# An antibody Fv against a HicB family antitoxin

Target, a type II toxin-antitoxin system HicB family antitoxin from Longimicrobium sp., possibly a single domain: MIYRDYTASYEFDADDGVLHGRVEGIRDIVTFEAERVEDLEREFQISVDVYLEHCARKGREPNRPGEQRKRAAS

Starting Fv, with VH and VL each numbered sequentially: VH: QVQLQESGGGLVQPRGSLKLSCAASGFTFSDYHMNWVRQAPGKGLEWVARILTKSFNYATYYADSVRDRFTISRDDSQSMLYLQMNNLKTEDTGIYYCVREITDGIFDYWGQGTTLTVSS VL: DIQLTQSPSSLAVSAGEKVTMNCKSSQNLFEPFDRKNGLAWYRQKPGQSPKLLIYWASTRESGVPDRFTGSGSGTDFTLTISSVQAEDLAVYYCKQLVGDSTFGGGTKLEIK

The two are predicted to dock like this:
């Protein structure tokens, strides 16, 4: 799955019966959950959009795959 | 050395207006979010306003107590921060600090402050 | 609004003693995106501007002496001064880093 240059992986968690996804290749922790495989792409896209909105409001540069963290306004 | 020099404070009557300035030097001003923080006499610190850098479209944020009365602005070419204050109230009295923000609301350098007194 | 409550409001200790002061937040300050607790500590000496001591709850700003230690997580945070010096006479403020900035009411430290 690719969305706005982010990629994700997922795995099934038998203990809670859901699929747990995470955005890969970044230092920040961006995760999502889905009950069904067909919901994974939507939940992934929502998690990325939420993350990017958060960064914009905070004035923080979002992490991108393959990049080191940059200091905001440094 | 990093320097932040506030100016423009003074004595103003209630409902009056005043504009504060802050001259910045010793760093690349345009790279930093900037803030105003005030302190009433003998009281604690109160954040007033925040303005982001150009890469965040100069977004502005205000404390509820000053929203619609105060306007924060910046001039990156002159390394200046401003606070336009309208409809002033006696509770606006205090020392106003120009504050540099590294990231995420971390205020790493504070000016010496300029004093505003609102009194009839 | 995130409210920060500092305690005690004031205290007096002898030089060389250990001091602890607390900051309690009305909301959890843990930020899951970067796993940091969004709290900073500032010191304001008499007649001076505030100075940053600690950010992300426990990270000491450059040039701050080792005797200053920040700790805590979630809603409960502590600033500790392991051996108070005369120059530590100040008011200490906590500030949250999660939403629009708010400060605690301050803790005034006096040296006997």

The site comprised a target helix spanning Val50 to Lys58, the following loop from Gly59 to Glu61, and a neighbouring stretch of Asp28, Ile29 and Val30. All structures and binding effects here were model predictions, and experiments might show otherwise. Each variant was compared with its parent, the best design up to that point.

## VL CDR1 and target Ile29

The first variant, VL F33V, scored level with the parent. This CDR1 phenylalanine had packed against target Val30, Tyr51 and His54 while making a main-chain hydrogen bond with Ile29. Valine kept that bond and the Tyr51 and His54 contacts, exchanging Val30 for Asp28. An aromatic ring therefore seemed dispensable, though phenylalanine was retained.

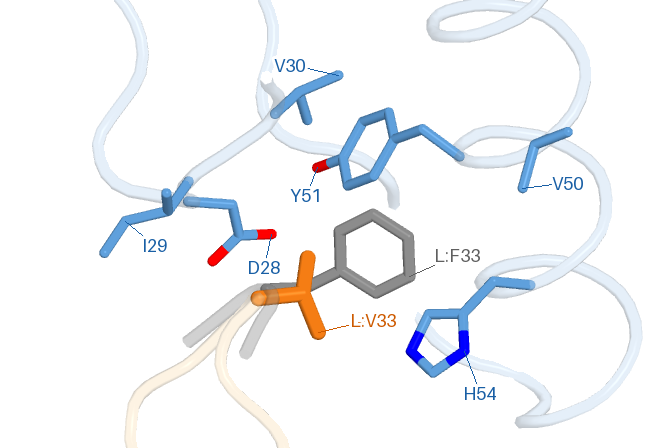
VL F33V among target Asp28, Ile29, Val30, Tyr51 and His54, with the old side chain gray, the new one orange and target residues blue. Throughout, dashed lines are the polar contacts of just the one model drawn; a bond that most other predictions lack is treated as absent in the text.

Next door, VL P32S scored above the parent and was carried forward. Both proline and serine only grazed target Ile29, so direct contact did not explain the gain. Releasing proline's backbone constraint may have let the loop settle differently. In the new parent, VL Glu31 paired with target Lys58 instead of Arg60.

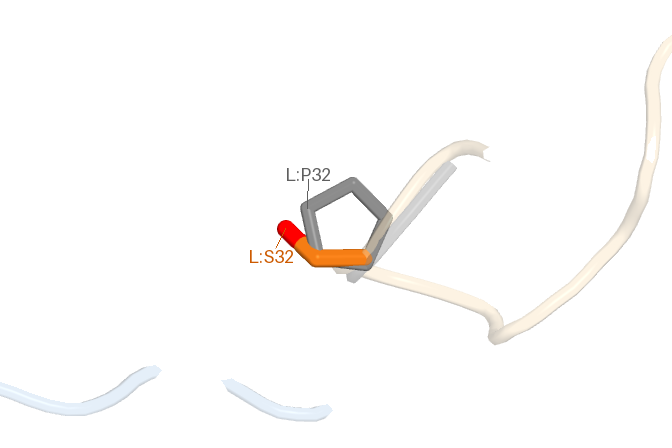
VL P32S, with no target residue near enough to be drawn.

## The VH loops and the end of the target helix

VH D31V, in CDR1, scored below the parent. Neither aspartate nor valine touched the target consistently, leaving the cause unclear. Losing a negative charge near a site rich in lysine and arginine was one possibility.

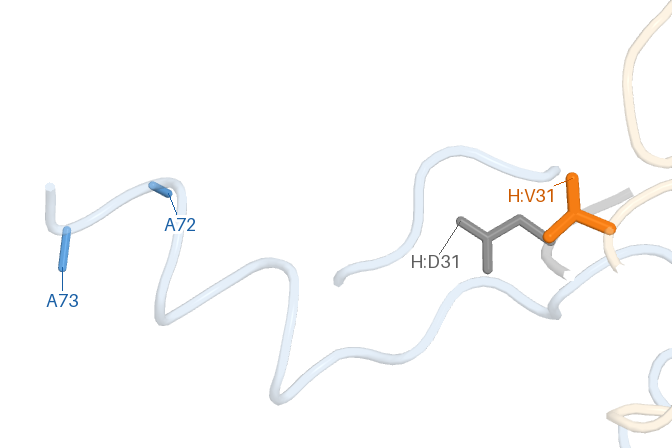
VH D31V with target Ala72 and Ala73.

Combining VH F56L with VL E31D and L97Y gave a variant that scored far below the parent, with no reliably modelled complex. VH Phe56 in CDR2 had covered target Ala56 and Gly59 through Glu61. VL Glu31 had formed a salt bridge with Lys58, and VL Leu97 in CDR3 a backbone hydrogen bond to it. A lost ring, a shortened acid or added bulk could each have been responsible.

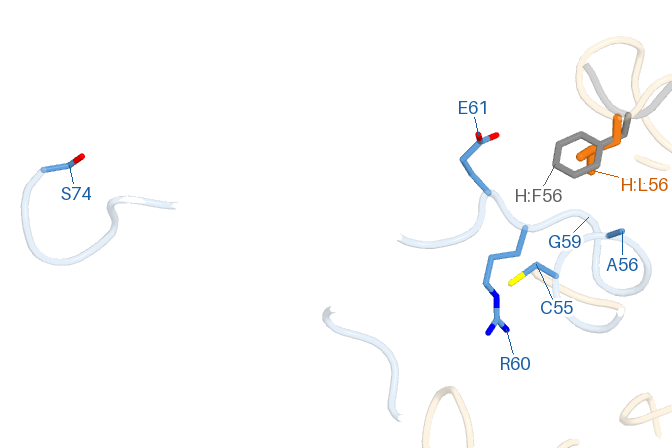
VH F56L beside target Ala56, Gly59, Arg60 and Glu61.

VH Y32L, F56I and T103L together also scored far below the parent, and the binding arrangement became uncertain. Of the replaced residues, only Phe56 had steadily contacted the target. Branched isoleucine may have fitted the target loop less well than a flat ring, although the other substitutions could have disturbed CDR1 or CDR3.

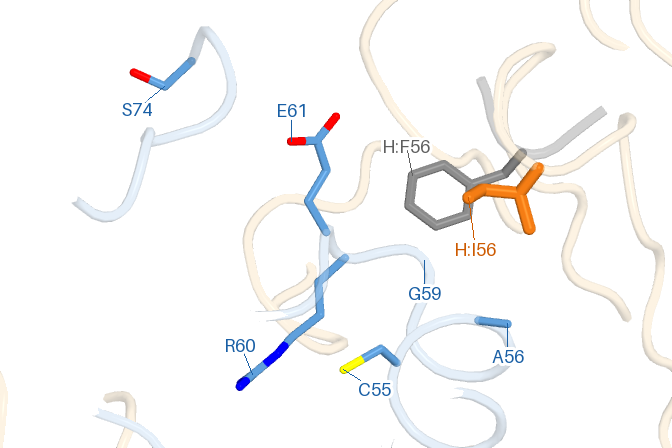
VH F56I beside target Ala56, Gly59, Arg60 and Glu61.

On its own, VH Y32R scored about even with the parent and was not kept. Tyrosine had no lasting partner, whereas arginine hydrogen-bonded to the backbone of target Ala73. A bond so near the chain's end, where mobility is common, may have been worth little.

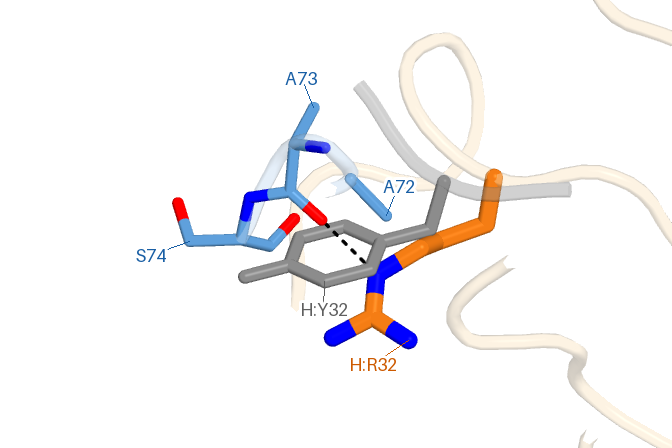
VH Y32R near target Ala72, Ala73 and Ser74.

## Around target Lys58 and Arg60

With VH R50Q, VL F33Y and VL V98F, the next variant scored far below the parent. No dependable placement on the target emerged. VH Arg50 in CDR2 had hydrogen-bonded to the backbone of target Lys58, which shorter, neutral glutamine might not reach. Tyrosine added a hydroxyl to the ring lying against target Val30 and Tyr51, and phenylalanine enlarged a CDR3 residue that had only brushed Lys58. Their effects could not be separated.

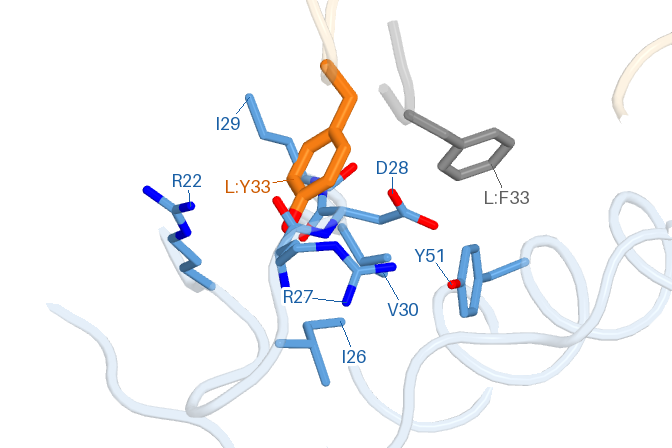
VL F33Y, with the variant laid onto the parent's pose, near target Asp28, Ile29, Val30 and Tyr51.

The variant bearing VH D104E, VL S32E and VL D34G scored below the parent. VH Asp104 in CDR3 had formed salt bridges with both target Lys58 and Arg60; glutamate packed against both but bridged only Arg60. Glycine at VL 34 gave up another Arg60 salt bridge and just touched Asp28, while VL 32 remained marginal to Ile29. The lost charge pairs offered a plausible explanation.

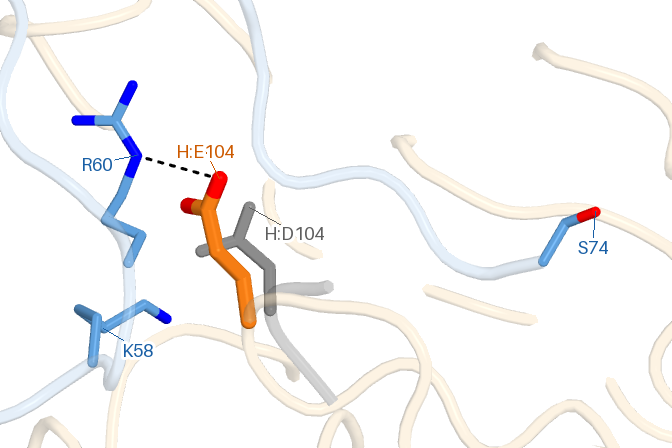
VH D104E with target Lys58, Arg60 and Ser74.

VH Y32F, VH R50F and VL V98Y jointly scored far below the parent, yielding no trustworthy model of the complex. Phenylalanine at VH 50 had no side-chain donor to replace arginine's bond to the target Lys58 backbone. VH Tyr32 had lacked steady contacts and VL Val98 had scarcely met Lys58, so suspicion fell on position 50, without proof.

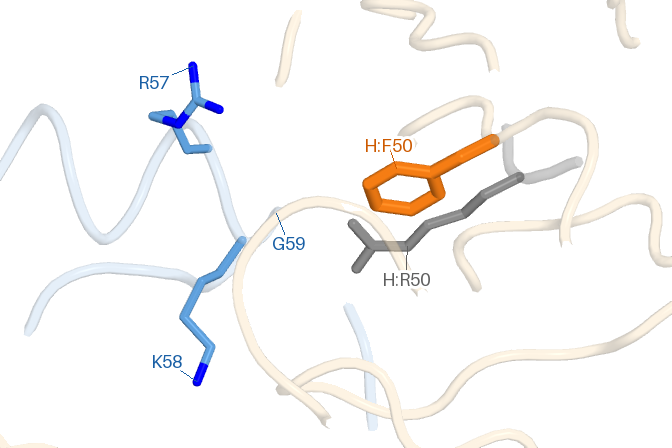
VH R50F facing target Arg57, Lys58 and Gly59.

The single substitution VH R50S scored far below the parent. Serine made no sustained target contact: the hydrogen bond to the Lys58 backbone disappeared, as did the packing of VH Asp104 on Lys58. Carbonyls at a helix's C-terminal end often lack partners and suit a long, positively charged donor. Arginine probably supplied this and helped seat the neighbouring contacts.

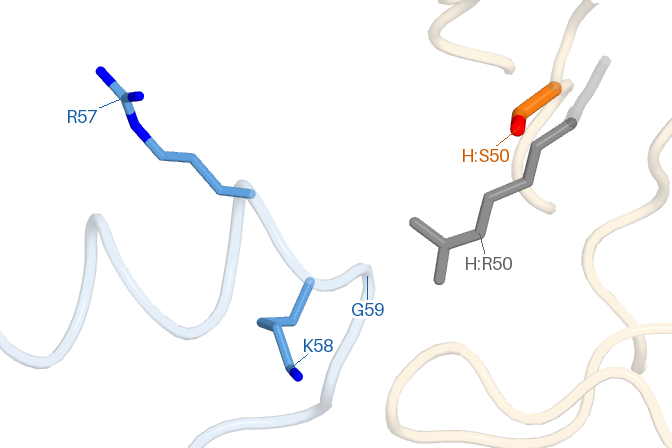
VH R50S facing target Arg57, Lys58 and Gly59.

A variant combining VH F56P, VL E31Q and the reversion VL S32P scored far below the parent, and its docking was unresolved. It removed the ring covering the target's Gly59 loop, neutralised the acid paired with Lys58, and restored the less favoured proline beside Ile29. All three could have contributed.

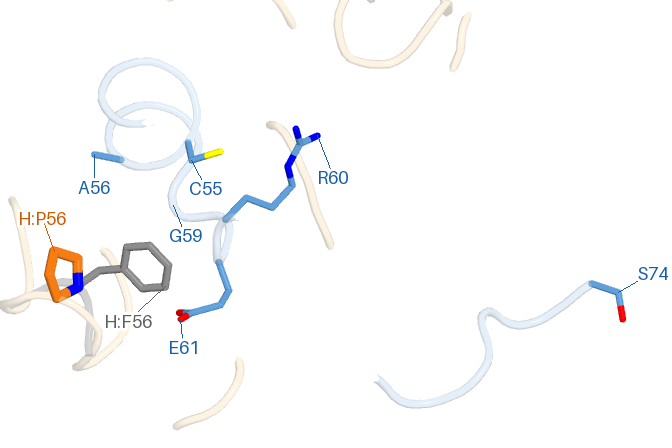
VH F56P beside target Ala56, Gly59, Arg60 and Glu61.

## VL CDR1 between target His54 and Ile29

VL S32G scored on a par with the parent, so serine stayed. Glycine, like serine, made only glancing contact with target Ile29. This suggested that the earlier gain had come from removing proline, with the serine hydroxyl adding little.

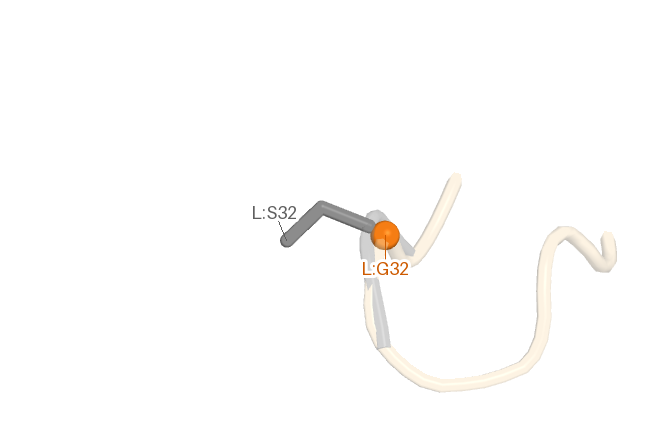
VL S32G, with no target residue within drawing range.

Introduced together, VH I102L, VL D34E and VL W56F scored above the parent and were all carried forward. VL Asp34 had formed a salt bridge with target Arg60. Glutamate, one methylene longer, kept it, hydrogen-bonded to His54 and packed against both residues, although VH Asp104 lost its packing on Lys58. VH 102 in CDR3 and VL 56 in CDR2 had no steady target contacts before or after. Glutamate's reach was thus the likeliest source of the gain, but it was never tested alone.

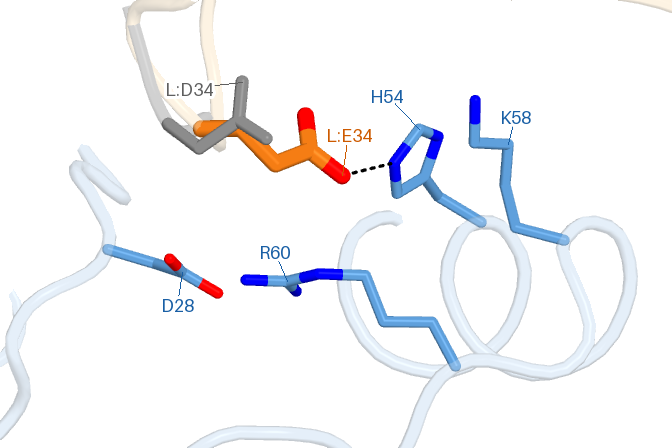
VL D34E among target Asp28, His54, Lys58 and Arg60.

VH R50K with VL F33Y and E34R scored far below the new parent, and no credible complex was obtained. Arginine at VL 34 put a positive charge where glutamate had engaged target His54 and Arg60, inviting repulsion. Lysine kept the charge at VH 50 but lacked the guanidinium group, possibly weakening the Lys58 bond. Tyrosine altered a ring that now also touched target Val50. No single cause could be assigned.

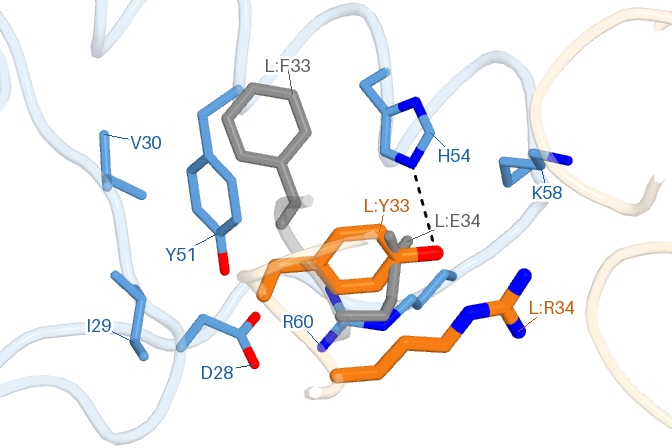
VL F33Y and E34R near target Ile29, Val30, Tyr51, His54, Lys58 and Arg60.

VL R35Q scored above the parent and replaced it. Arginine and glutamine both packed against target Ile29, so the contacts did not account for the difference. Glutamine may have preserved the packing while shedding a charge ill suited to this basic site.

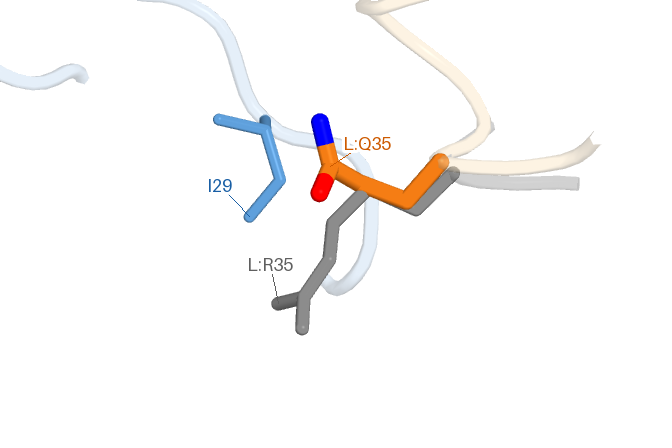
VL R35Q against target Ile29.

VH R50T, VH F56G and VL F33W in combination scored far below the parent and could not be placed with confidence. Threonine was probably too short to reach the target Lys58 backbone, and glycine left no side chain to cover Gly59 through Glu61. Tryptophan may have crowded the surface around Val30, Val50, Tyr51 and His54, but its own effect was unknown.

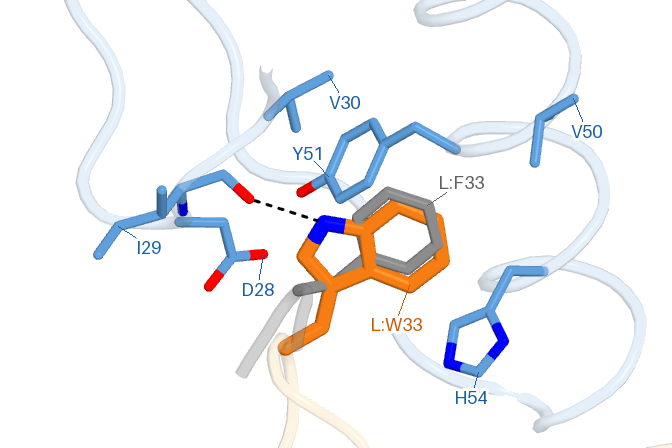
VL F33W among target Ile29, Val30, Val50, Tyr51 and His54.

## The interface as a whole

The best design carried VH I102L and VL P32S, D34E, R35Q and W56F. It scored far above the starting Fv, with a confidently predicted interface.

Its sequences were: VH: QVQLQESGGGLVQPRGSLKLSCAASGFTFSDYHMNWVRQAPGKGLEWVARILTKSFNYATYYADSVRDRFTISRDDSQSMLYLQMNNLKTEDTGIYYCVRELTDGIFDYWGQGTTLTVSS VL: DIQLTQSPSSLAVSAGEKVTMNCKSSQNLFESFEQKNGLAWYRQKPGQSPKLLIYFASTRESGVPDRFTGSGSGTDFTLTISSVQAEDLAVYYCKQLVGDSTFGGGTKLEIK

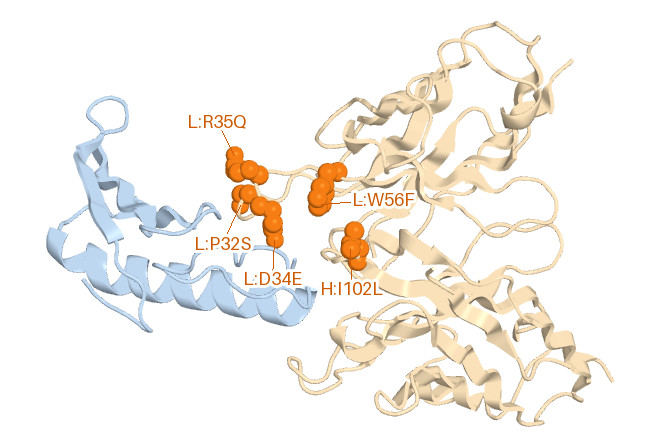
The final complex, with the target pale blue, the binder pale orange and side chains that differ from the start shown as orange spheres.

The predictions favoured a binder that engaged the backbone at the end of the target helix. VH Arg50 and the VL Leu97 backbone hydrogen-bonded to target Lys58, and VH His33 to Gly59. The long donor at VH 50 had the clearest support, since serine alone caused a large drop. VH Phe56 covered the adjoining loop, though its replacements were tested only in combinations.

The target's basic side chains were best met by acids: VL Glu31 for Lys58, and VH Asp104 and VL Glu34 for Arg60, with Glu34 also reaching His54. VL 33 suited a hydrophobic residue, phenylalanine or valine, with its backbone bonded to target Ile29. Serine or glycine was preferred at VL 32, and neutral glutamine at VL 35.

The predictions argued against serine at VH 50, proline at VL 32 and valine at VH 31. Less certainly, they discouraged other replacements of VH Arg50, loss of the VH Phe56 ring, and removal or reversal of the negative charges facing target Lys58 and Arg60.